Review of minibinder variants against a bacterial TPM domain-containing protein

The target, a bacterial TPM domain-containing protein or one domain of it: MNIKRIVKHLSTGHTVARRVFPRAALDNIRRTIAEVEQTHAGQIRFAVESALELKPLLAGQSARERAIEVFSSLRVWDTEHNNGVLIYLLLADRDVEIVADRGVHIKLGPAVWEAVCREMESAFRQGEFEEGVIAGIRRVGAHLAQHYPQSGANKINELPDQPFLI

The starting binder, 82 residues long: SAAAARLEIAMKEVAEMSEAEIQELASQAPSPGDKRRFLREFRKEFRKARRAMEAGSSRKETLYALSKLYRVFIEYLLLMLQ

Predicted structure:
């Protein structure tokens, strides 16, 4: 049980995500996802949560464990080729987690995603939240384009591009 | 308001802590004396909050009991951060 973490989450307002990502920032992120998805076969979702609820905190739920729950609840698995990728931001921890479905995980190991996460978290430490998310989406997209290139006009957008605020 | 609703959820979650969670939290006390004081005060208010919830007390009486328990919980967390 981590007391500092519990206090940090309890003192982080539920609306912090909406303040950090106003409508204009969310629109820019959505457009970046749509743009990037034109170069690869994969599907990218972005979700942000201000803080965990108390019971998960008392149980010691990690940001990664929460990201896996969010992957499931947003149905990021619901793609024809198992090519969904979730970028999850937990603001109270300033922790980014990338969860990729098995169709992507086979070719792109965890070290790739960990590097993207570290760069995003560096931007967040400087207060550059929108910029960090956009850069991260572009990095994820570049990796997907390398291994799952998109050509032709047949791309079906299987997951919403809109960011999800929990 | 949304902030008030979230606070009420947190207060109810404290009243739903397991014995293992209570013991783990208490084990982080700065001293054995602080641990005993916390367990005594927290369990007293915990039982009151549980009774209010289970007995079908009025919403006002239940929120009062929950708020007293929550105050003990928060005061202890702040003690731990000193």
């Amino acid at each position: 049980m981590n007391i500092k973490r519990i206090v940090k989450h309890l003192s982080t307002g539920h609306t912090v995500a909406r303040r950090v990502f106003p409508r204009a920032a969310l629109d820019n992120i959505r457009r970046t996802i749509a743009e990037v998805e034109q170069t690869h076969a994969g599907q990218i979702r972005f979700a942000v949560e201000s803080a965990l609820e108390l019971k998960p905190l008392l149980a010691g739920q990690s940001a990664r464990e929460r990201a896996i729950e969010v992957f499931s609840s947003l149905r990021v698995w619901d793609t024809e080729h198992n090519n969904g990728v979730l970028i999850y931001l937990l603001l109270a921890d300033r922790d980014v987690e990338i969860v990729a479905d098995r169709g992507v995980h086979i070719k792109l190991g965890p070290a790739v995603w960990e590097a993207v996460c570290r760069e995003m978290e560096s931007a967040f430490r400087q207060g550059e939240f929108e910029e960090g998310v956009i850069a991260g989406i572009r990095r994820v997209g570049a990796h997907l384009a390398q291994h799952y290139p998109q050509s032709g006009a047949n791309k079906i957008n299987e997951l919403p591009d809109q960011p999800f605020l929990i | 308001s949304a902030a008030a609703a979230r606070l009420e959820i947190a207060m109810k979650e404290v009243a739903e802590m397991s014995e293992a969670e209570i013991q783990e939290l208490a084990s982080q006390a700065p001293s054995p004396g602080d641990k005993r004081r916390f367990l005594r005060e927290f369990r007293k208010e915990f039982r009151k909050a549980r009774r209010a919830m289970e007995a079908g007390s009025s919403r006002k009486e239940t929120l009062y009991a929950l708020s007293k328990l929550y105050r003990v919980f928060i005061e202890y967390l702040l003690l731990m951060l000193q």

The site took in two stretches of the target. The first ran from Met1 through a helix bearing Ile3, Lys4, Ile6, Val7 and Leu10 to His14 in a loop. The second comprised loop residues Ala51, Leu52 and Glu53 and a helix bearing Leu54, Lys55, Leu58 and Ala59. The binder faced them with its first, second and fourth helices.

All structures and binding changes described here were computed, and none was observed in an experiment. Each variant was made from, and compared with, the best design up to that point, called the parent.

The first variant carried glutamate in place of Arg6, valine in place of Ile9 and phenylalanine in place of Leu77. Arg6 had hydrogen-bonded to target His14 and formed a salt bridge with target Glu53, which Ile9 only grazed. Leu77, in the fourth helix, had rested on target Ile3 and Val7. The predicted effect was much weaker binding, and no reliable bound structure emerged. A negative charge near Glu53 or a rigid ring against the target helix could have been responsible, but the mutations were not tested separately. The starting design remained the parent.

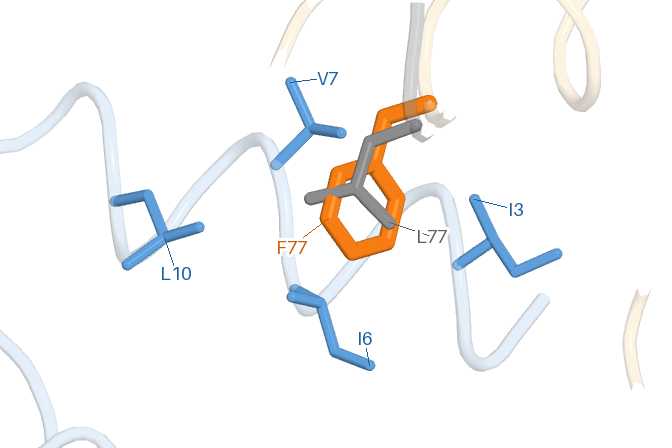
Phenylalanine in place of Leu77 beside target Ile3, Ile6, Val7 and Leu10, with the old side chain gray, the new one orange and the target's residues blue. Each close-up shows one of several predicted models, with close polar atoms joined by dashes; the text counts only contacts that most of the models share.

The next variant had tyrosine in place of Leu81, a fourth-helix residue that lay against target Ile3, Lys4 and Val7. In silico, this lowered the expected affinity sharply, and the mutation was dropped. The binder could not be placed with confidence, so the new contacts were unknown. A patch that accommodated leucine may have had no room for a longer, flat side chain with a polar tip.

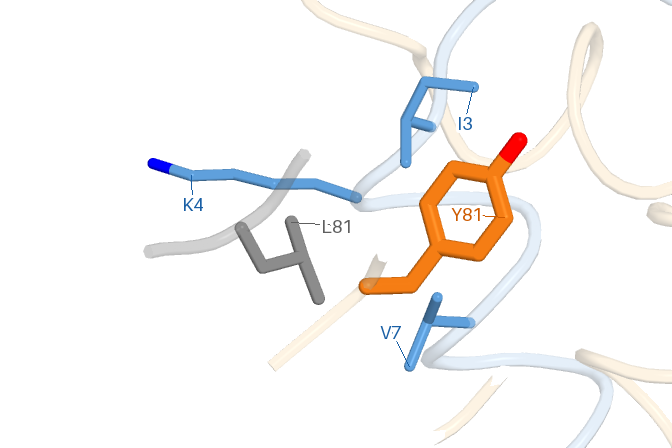
Tyrosine in place of Leu81, laid onto the parent's pose, with target Ile3, Lys4 and Val7.

One position earlier, valine was tried in place of Met80, which touched target Ile3. The modelled complex appeared more stable than the parent's, and this variant became the parent. Val80 kept the contact with Ile3. Elsewhere, binder Leu25 reached Ile3 too and binder Glu13 gained a hydrogen bond to the backbone of target Lys55, while binder Val14 and Glu21 lost their hold on target Leu54 and Leu58, respectively. The shorter, less flexible side chain may have let the binder settle more closely around Ile3.

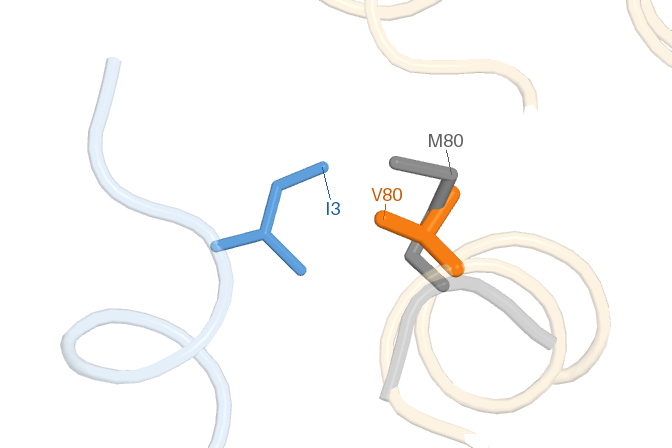
Valine in place of Met80, with target Ile3.

In the second helix, tyrosine was put in place of Leu25, which sat against target Met1 and Ile3. The predicted outcome for binding was a steep decline, and leucine was kept. No dependable complex was obtained. The ring and its hydroxyl were probably hard to fit where the binder met these nonpolar side chains.

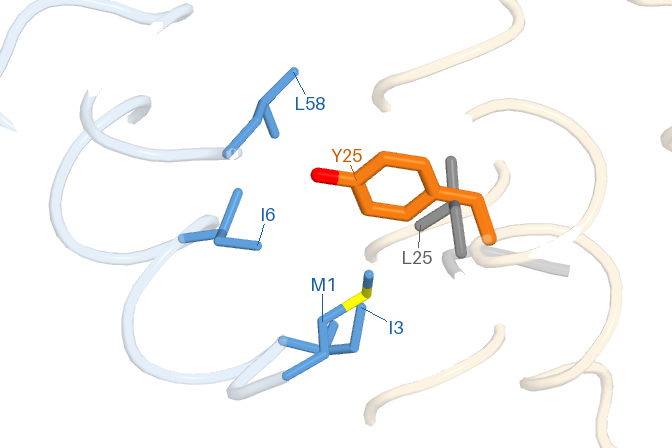
Tyrosine in place of Leu25, with target Met1, Ile3, Ile6 and Leu58.

Another variant combined glutamine in place of Glu16, aspartate in place of Glu24 and phenylalanine in place of Leu25. In the parent, Glu16 brushed target Lys55, Glu24 touched target Met1 and hydrogen-bonded to its backbone, and Leu25 met Met1 and Ile3. Modelling suggested that the binder lost much of its affinity, and the parent stood. The contacts did not explain this: Asp24 and Phe25 kept those of their predecessors, and Gln16 made a hydrogen bond to Lys55 through its own backbone. A poor aromatic fit at position 25 would agree with the tyrosine result, though the other mutations may have contributed.

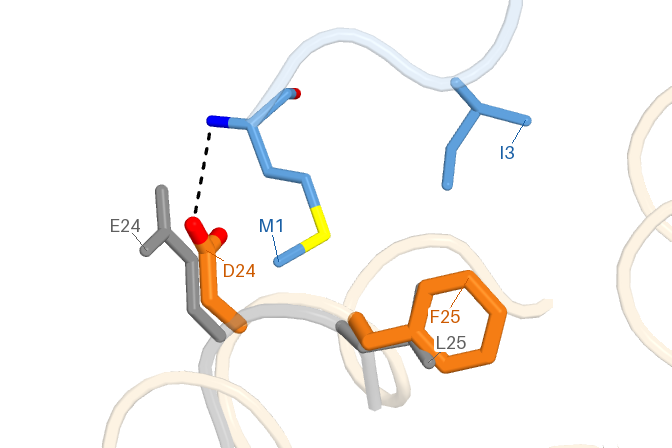
Phenylalanine in place of Leu25 and aspartate in place of Glu24, with target Met1 and Ile3.

Threonine was then tried in place of Ser18, a loop residue between the first two helices with no lasting target contact. Binding was predicted to be neither stronger nor weaker, so serine stayed. Thr18 only skimmed target Lys55. Binder Val14 regained its contact with target Leu54, and binder Glu13 lost its hydrogen bond to the Lys55 backbone. An extra methyl group at the rim of the interface seemed to matter little.

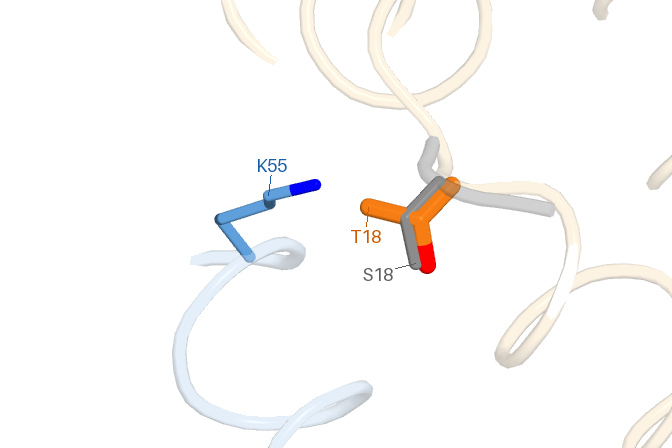
Threonine in place of Ser18, with target Lys55.

The following variant had threonine in place of Arg6, valine in place of Glu13 and tryptophan in place of Phe73. In this parent, Arg6 leaned on target His14 and Phe73 on target Leu54. Glu13 lay against target Leu54 and Lys55 and hydrogen-bonded to their backbone. The computed affinity fell a long way, and the variant was set aside without a trustworthy bound structure. Threonine and valine branch close to the backbone and tend to suit helices poorly, and tryptophan may have crowded Leu54, but no single mutation could be blamed.

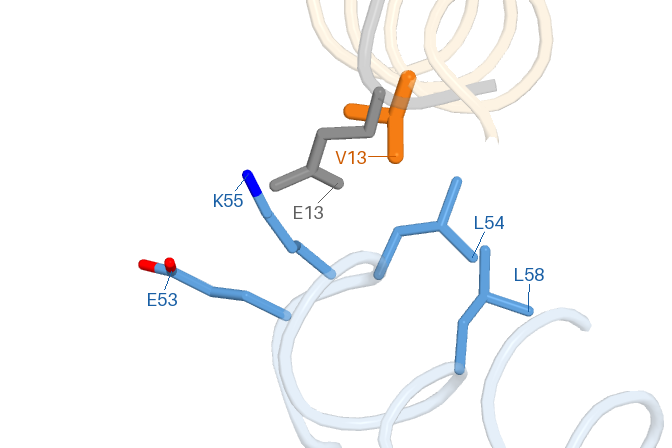
Valine in place of Glu13, with target Glu53, Leu54, Lys55 and Leu58.

Leucine in place of Glu13 was tested as a single mutation. Besides its contacts with target Leu54 and Lys55, this first-helix glutamate held its negative charge close to that of target Glu53. The computed complex appeared far less stable than the parent's, and leucine was not adopted. Leu13 touched only Leu54, with neither the Lys55 contact nor the backbone hydrogen bonds. Its branched bulk may have fitted badly so near the target backbone, outweighing any relief of charge repulsion.

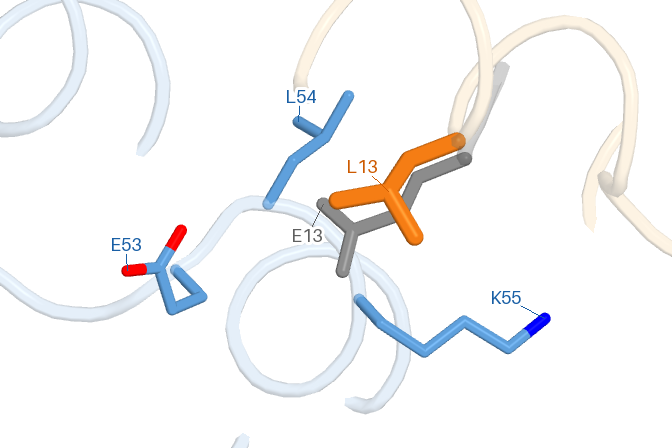
Leucine in place of Glu13, with target Glu53, Leu54 and Lys55.

Alanine was also put in place of Glu13, replacing the same side chain beside target Glu53, Leu54 and Lys55. The predicted outcome was an improvement in binding, and this variant became the parent. Ala13 gave up the hydrogen bonds but stayed against both Leu54 and Lys55. Binder Ala10 now met Leu54, binder Glu16 formed a salt bridge with Lys55, and binder Glu21 touched target Met1. Since leucine had removed the same charge and hydrogen bonds, size was the probable difference: a methyl group could end the repulsion and still let the helix lie close.

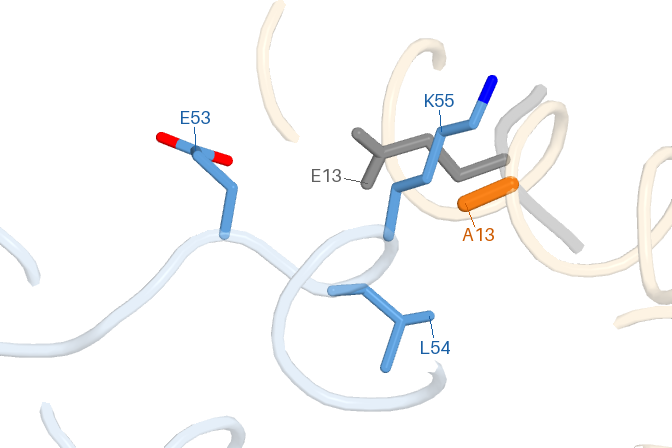
Alanine in place of Glu13, with target Glu53, Leu54 and Lys55.

The next variant carried glutamine in place of Leu25, glutamate in place of Gln28 and phenylalanine in place of Leu77. All the original residues touched target Ile3. Leu25 also met target Met1, Gln28 hydrogen-bonded to the Met1 backbone, and Leu77 reached target Val7. Modelling suggested a heavy loss of affinity, with no well-defined binding position, and the parent was retained. More polar residues around Ile3 may have spoiled a hydrophobic cluster. Phe77 had again appeared in a much poorer variant, but again with other mutations, so its own effect remained uncertain.

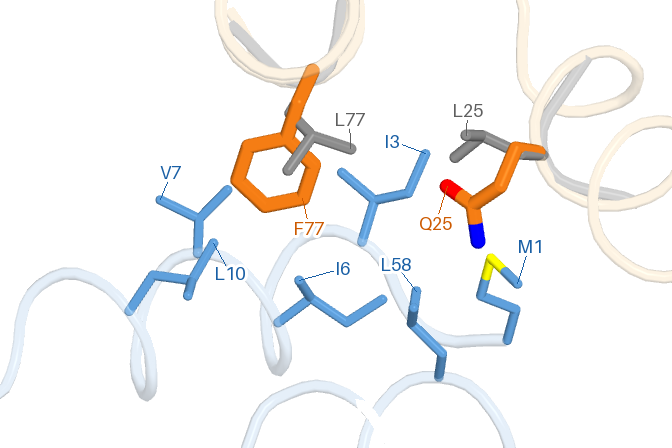
Phenylalanine in place of Leu77 and glutamine in place of Leu25, laid onto the parent's pose, with target Met1, Ile3, Ile6, Val7, Leu10 and Leu58.

In the fourth helix, phenylalanine was tried in place of Tyr70, which lightly touched target Leu10 and Leu54. The predicted effect was no real change in binding, and tyrosine stayed. Phe70 kept only a faint contact with Leu54. The hydroxyl apparently added little.

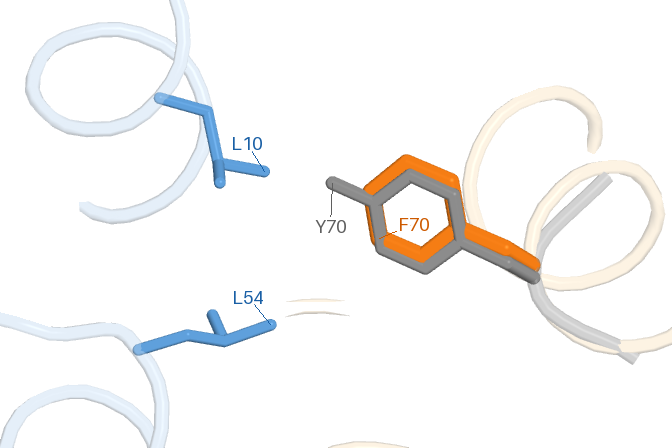
Phenylalanine in place of Tyr70, with target Leu10 and Leu54.

Tryptophan was then put in place of Gln28, the second-helix residue that hydrogen-bonded to the backbone of target Met1 and lay against target Ile3. In silico, the expected affinity dropped greatly, and glutamine was kept. The bound structure was too uncertain to read. A large indole probably could not reproduce the fit and hydrogen bonding of a slender amide at the target's N-terminus.

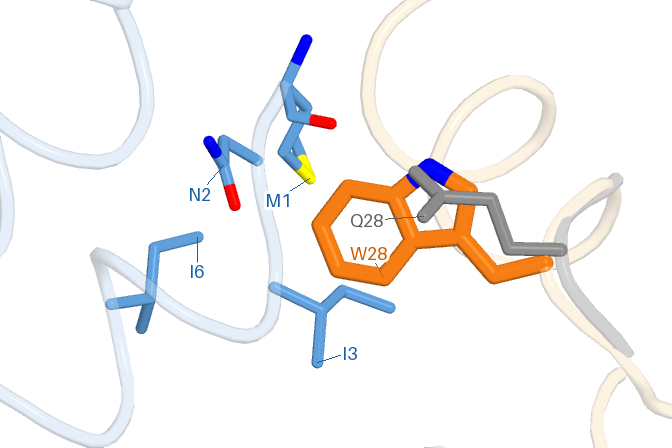
Tryptophan in place of Gln28, laid onto the parent's pose, with target Met1, Asn2, Ile3 and Ile6.

A further variant had arginine in place of Ile9, glutamine in place of Glu21 and methionine in place of Leu77. In the parent, Ile9 made no consistent target contact, Glu21 touched target Met1, and Leu77 lay on target Ile3 and Val7. The modelled complex appeared more stable, and all three mutations were carried forward. Arg9 formed a salt bridge with target Glu53. Gln21 kept Met1 and added a hydrogen bond to the backbone of target Leu58, while Met77 reached target Ile6 as well as Ile3 and Val7. Binder Arg6 also came against Glu53 and hydrogen-bonded to the backbone of target Ala51 and Leu52. Better charge pairing, new hydrogen bonds and methionine's flexible reach could each have helped, but their shares could not be separated.

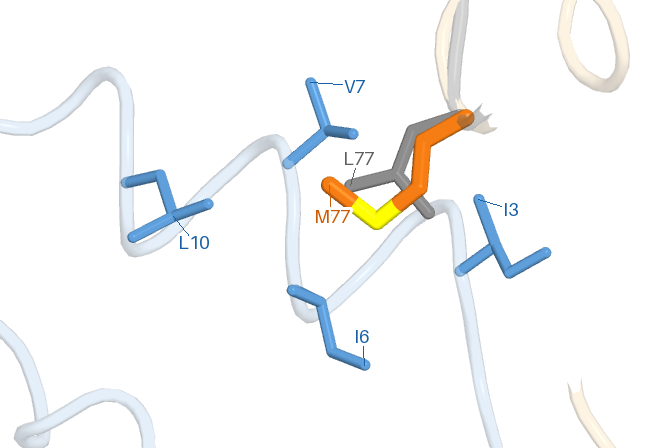
Methionine in place of Leu77, with target Ile3, Ile6, Val7 and Leu10.

On this parent, glutamate was put in place of Tyr70, which still only grazed target Leu10 and Leu54. The predicted outcome was a decline in binding, and the mutation was dropped. Glu70 made no persistent target contact, and binder Arg6 lost its packing against target Glu53 and its hydrogen bond to the backbone of target Leu52. As phenylalanine had been tolerated, the cost probably came from losing the ring or from bringing a charge near the target leucines.

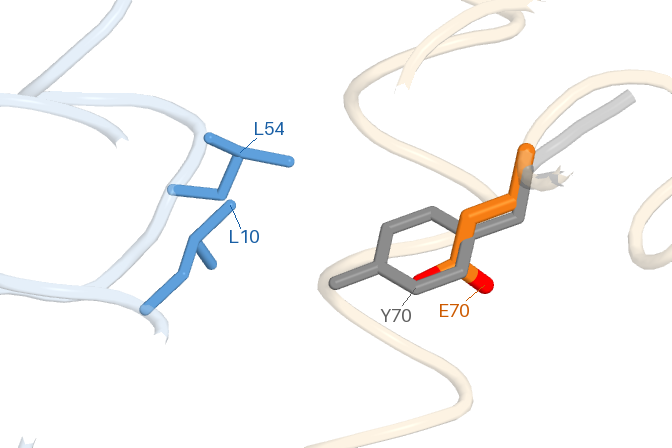
Glutamate in place of Tyr70, with target Leu10 and Leu54.

One turn along the same helix, leucine was tried in place of Ile74, which just reached target Leu10. Modelling suggested that the binder retained about the same affinity, and the parent was unchanged. Leu74 touched Leu10 just as lightly, so the exchange of similar hydrophobic side chains seemed to alter little at the interface.

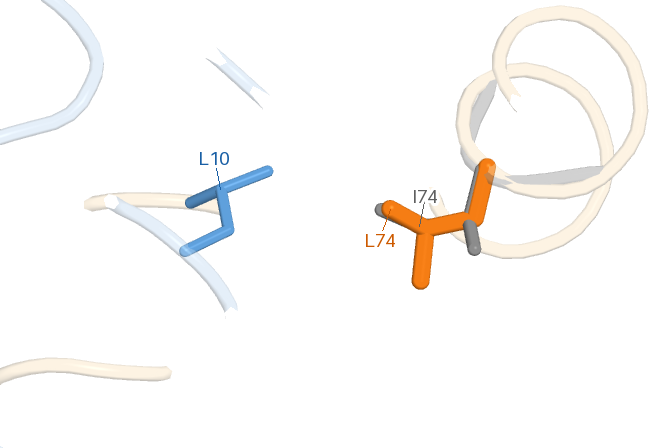
Leucine in place of Ile74, with target Leu10.

The best design overall: SAAAARLERAMKAVAEMSEAQIQELASQAPSPGDKRRFLREFRKEFRKARRAMEAGSSRKETLYALSKLYRVFIEYMLLVLQ

It differed from the start by arginine in place of Ile9, alanine in place of Glu13, glutamine in place of Glu21, methionine in place of Leu77 and valine in place of Met80. Its predicted binding was far better than the starting design's, and its interface was modelled with confidence.

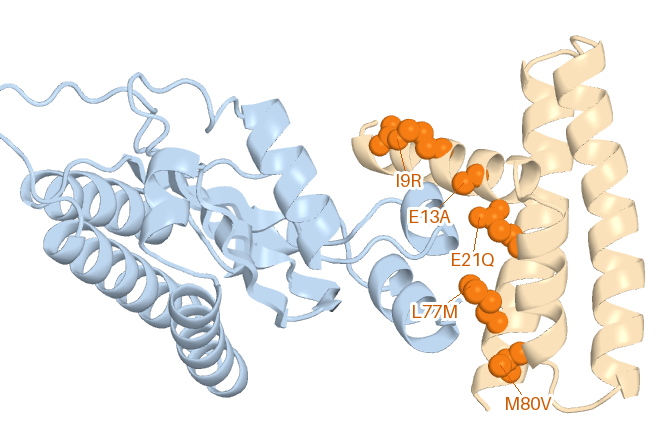
The whole final complex, with the target pale blue, the binder pale orange and the side chains that differ from the start as orange spheres.

At the target's N-terminal patch of Met1, Ile3, Ile6 and Val7, the predictions favored nonaromatic hydrophobic side chains on the binder: leucine at 25 and 81, valine at 80 and, as part of a combined change, methionine at 77. Binder Glu24 and Gln28 edged this cluster with hydrogen bonds to the Met1 backbone. Over target Leu54, Lys55 and Leu58, the predictions favored a small residue at 13, with binder Ala10, Met17 and Phe73 completing the nonpolar surface. Around it, the best design paired Arg6 and Arg9 with target Glu53, Glu16 with target Lys55, and Gln21 with the backbone of target Leu58.

The predictions argued against large aromatic residues at binder positions 25, 28 and 81, leucine or an acid at 13, and glutamate at 70. Phenylalanine at 77 and the removal of Arg6 were suspect, but were seen only alongside other mutations. Conservative changes at 18, 70 and 74 made little difference. Overall, the predictions favored closely fitted hydrophobic side chains of modest size, bordered by complementary charges and hydrogen bonds to the target's backbone.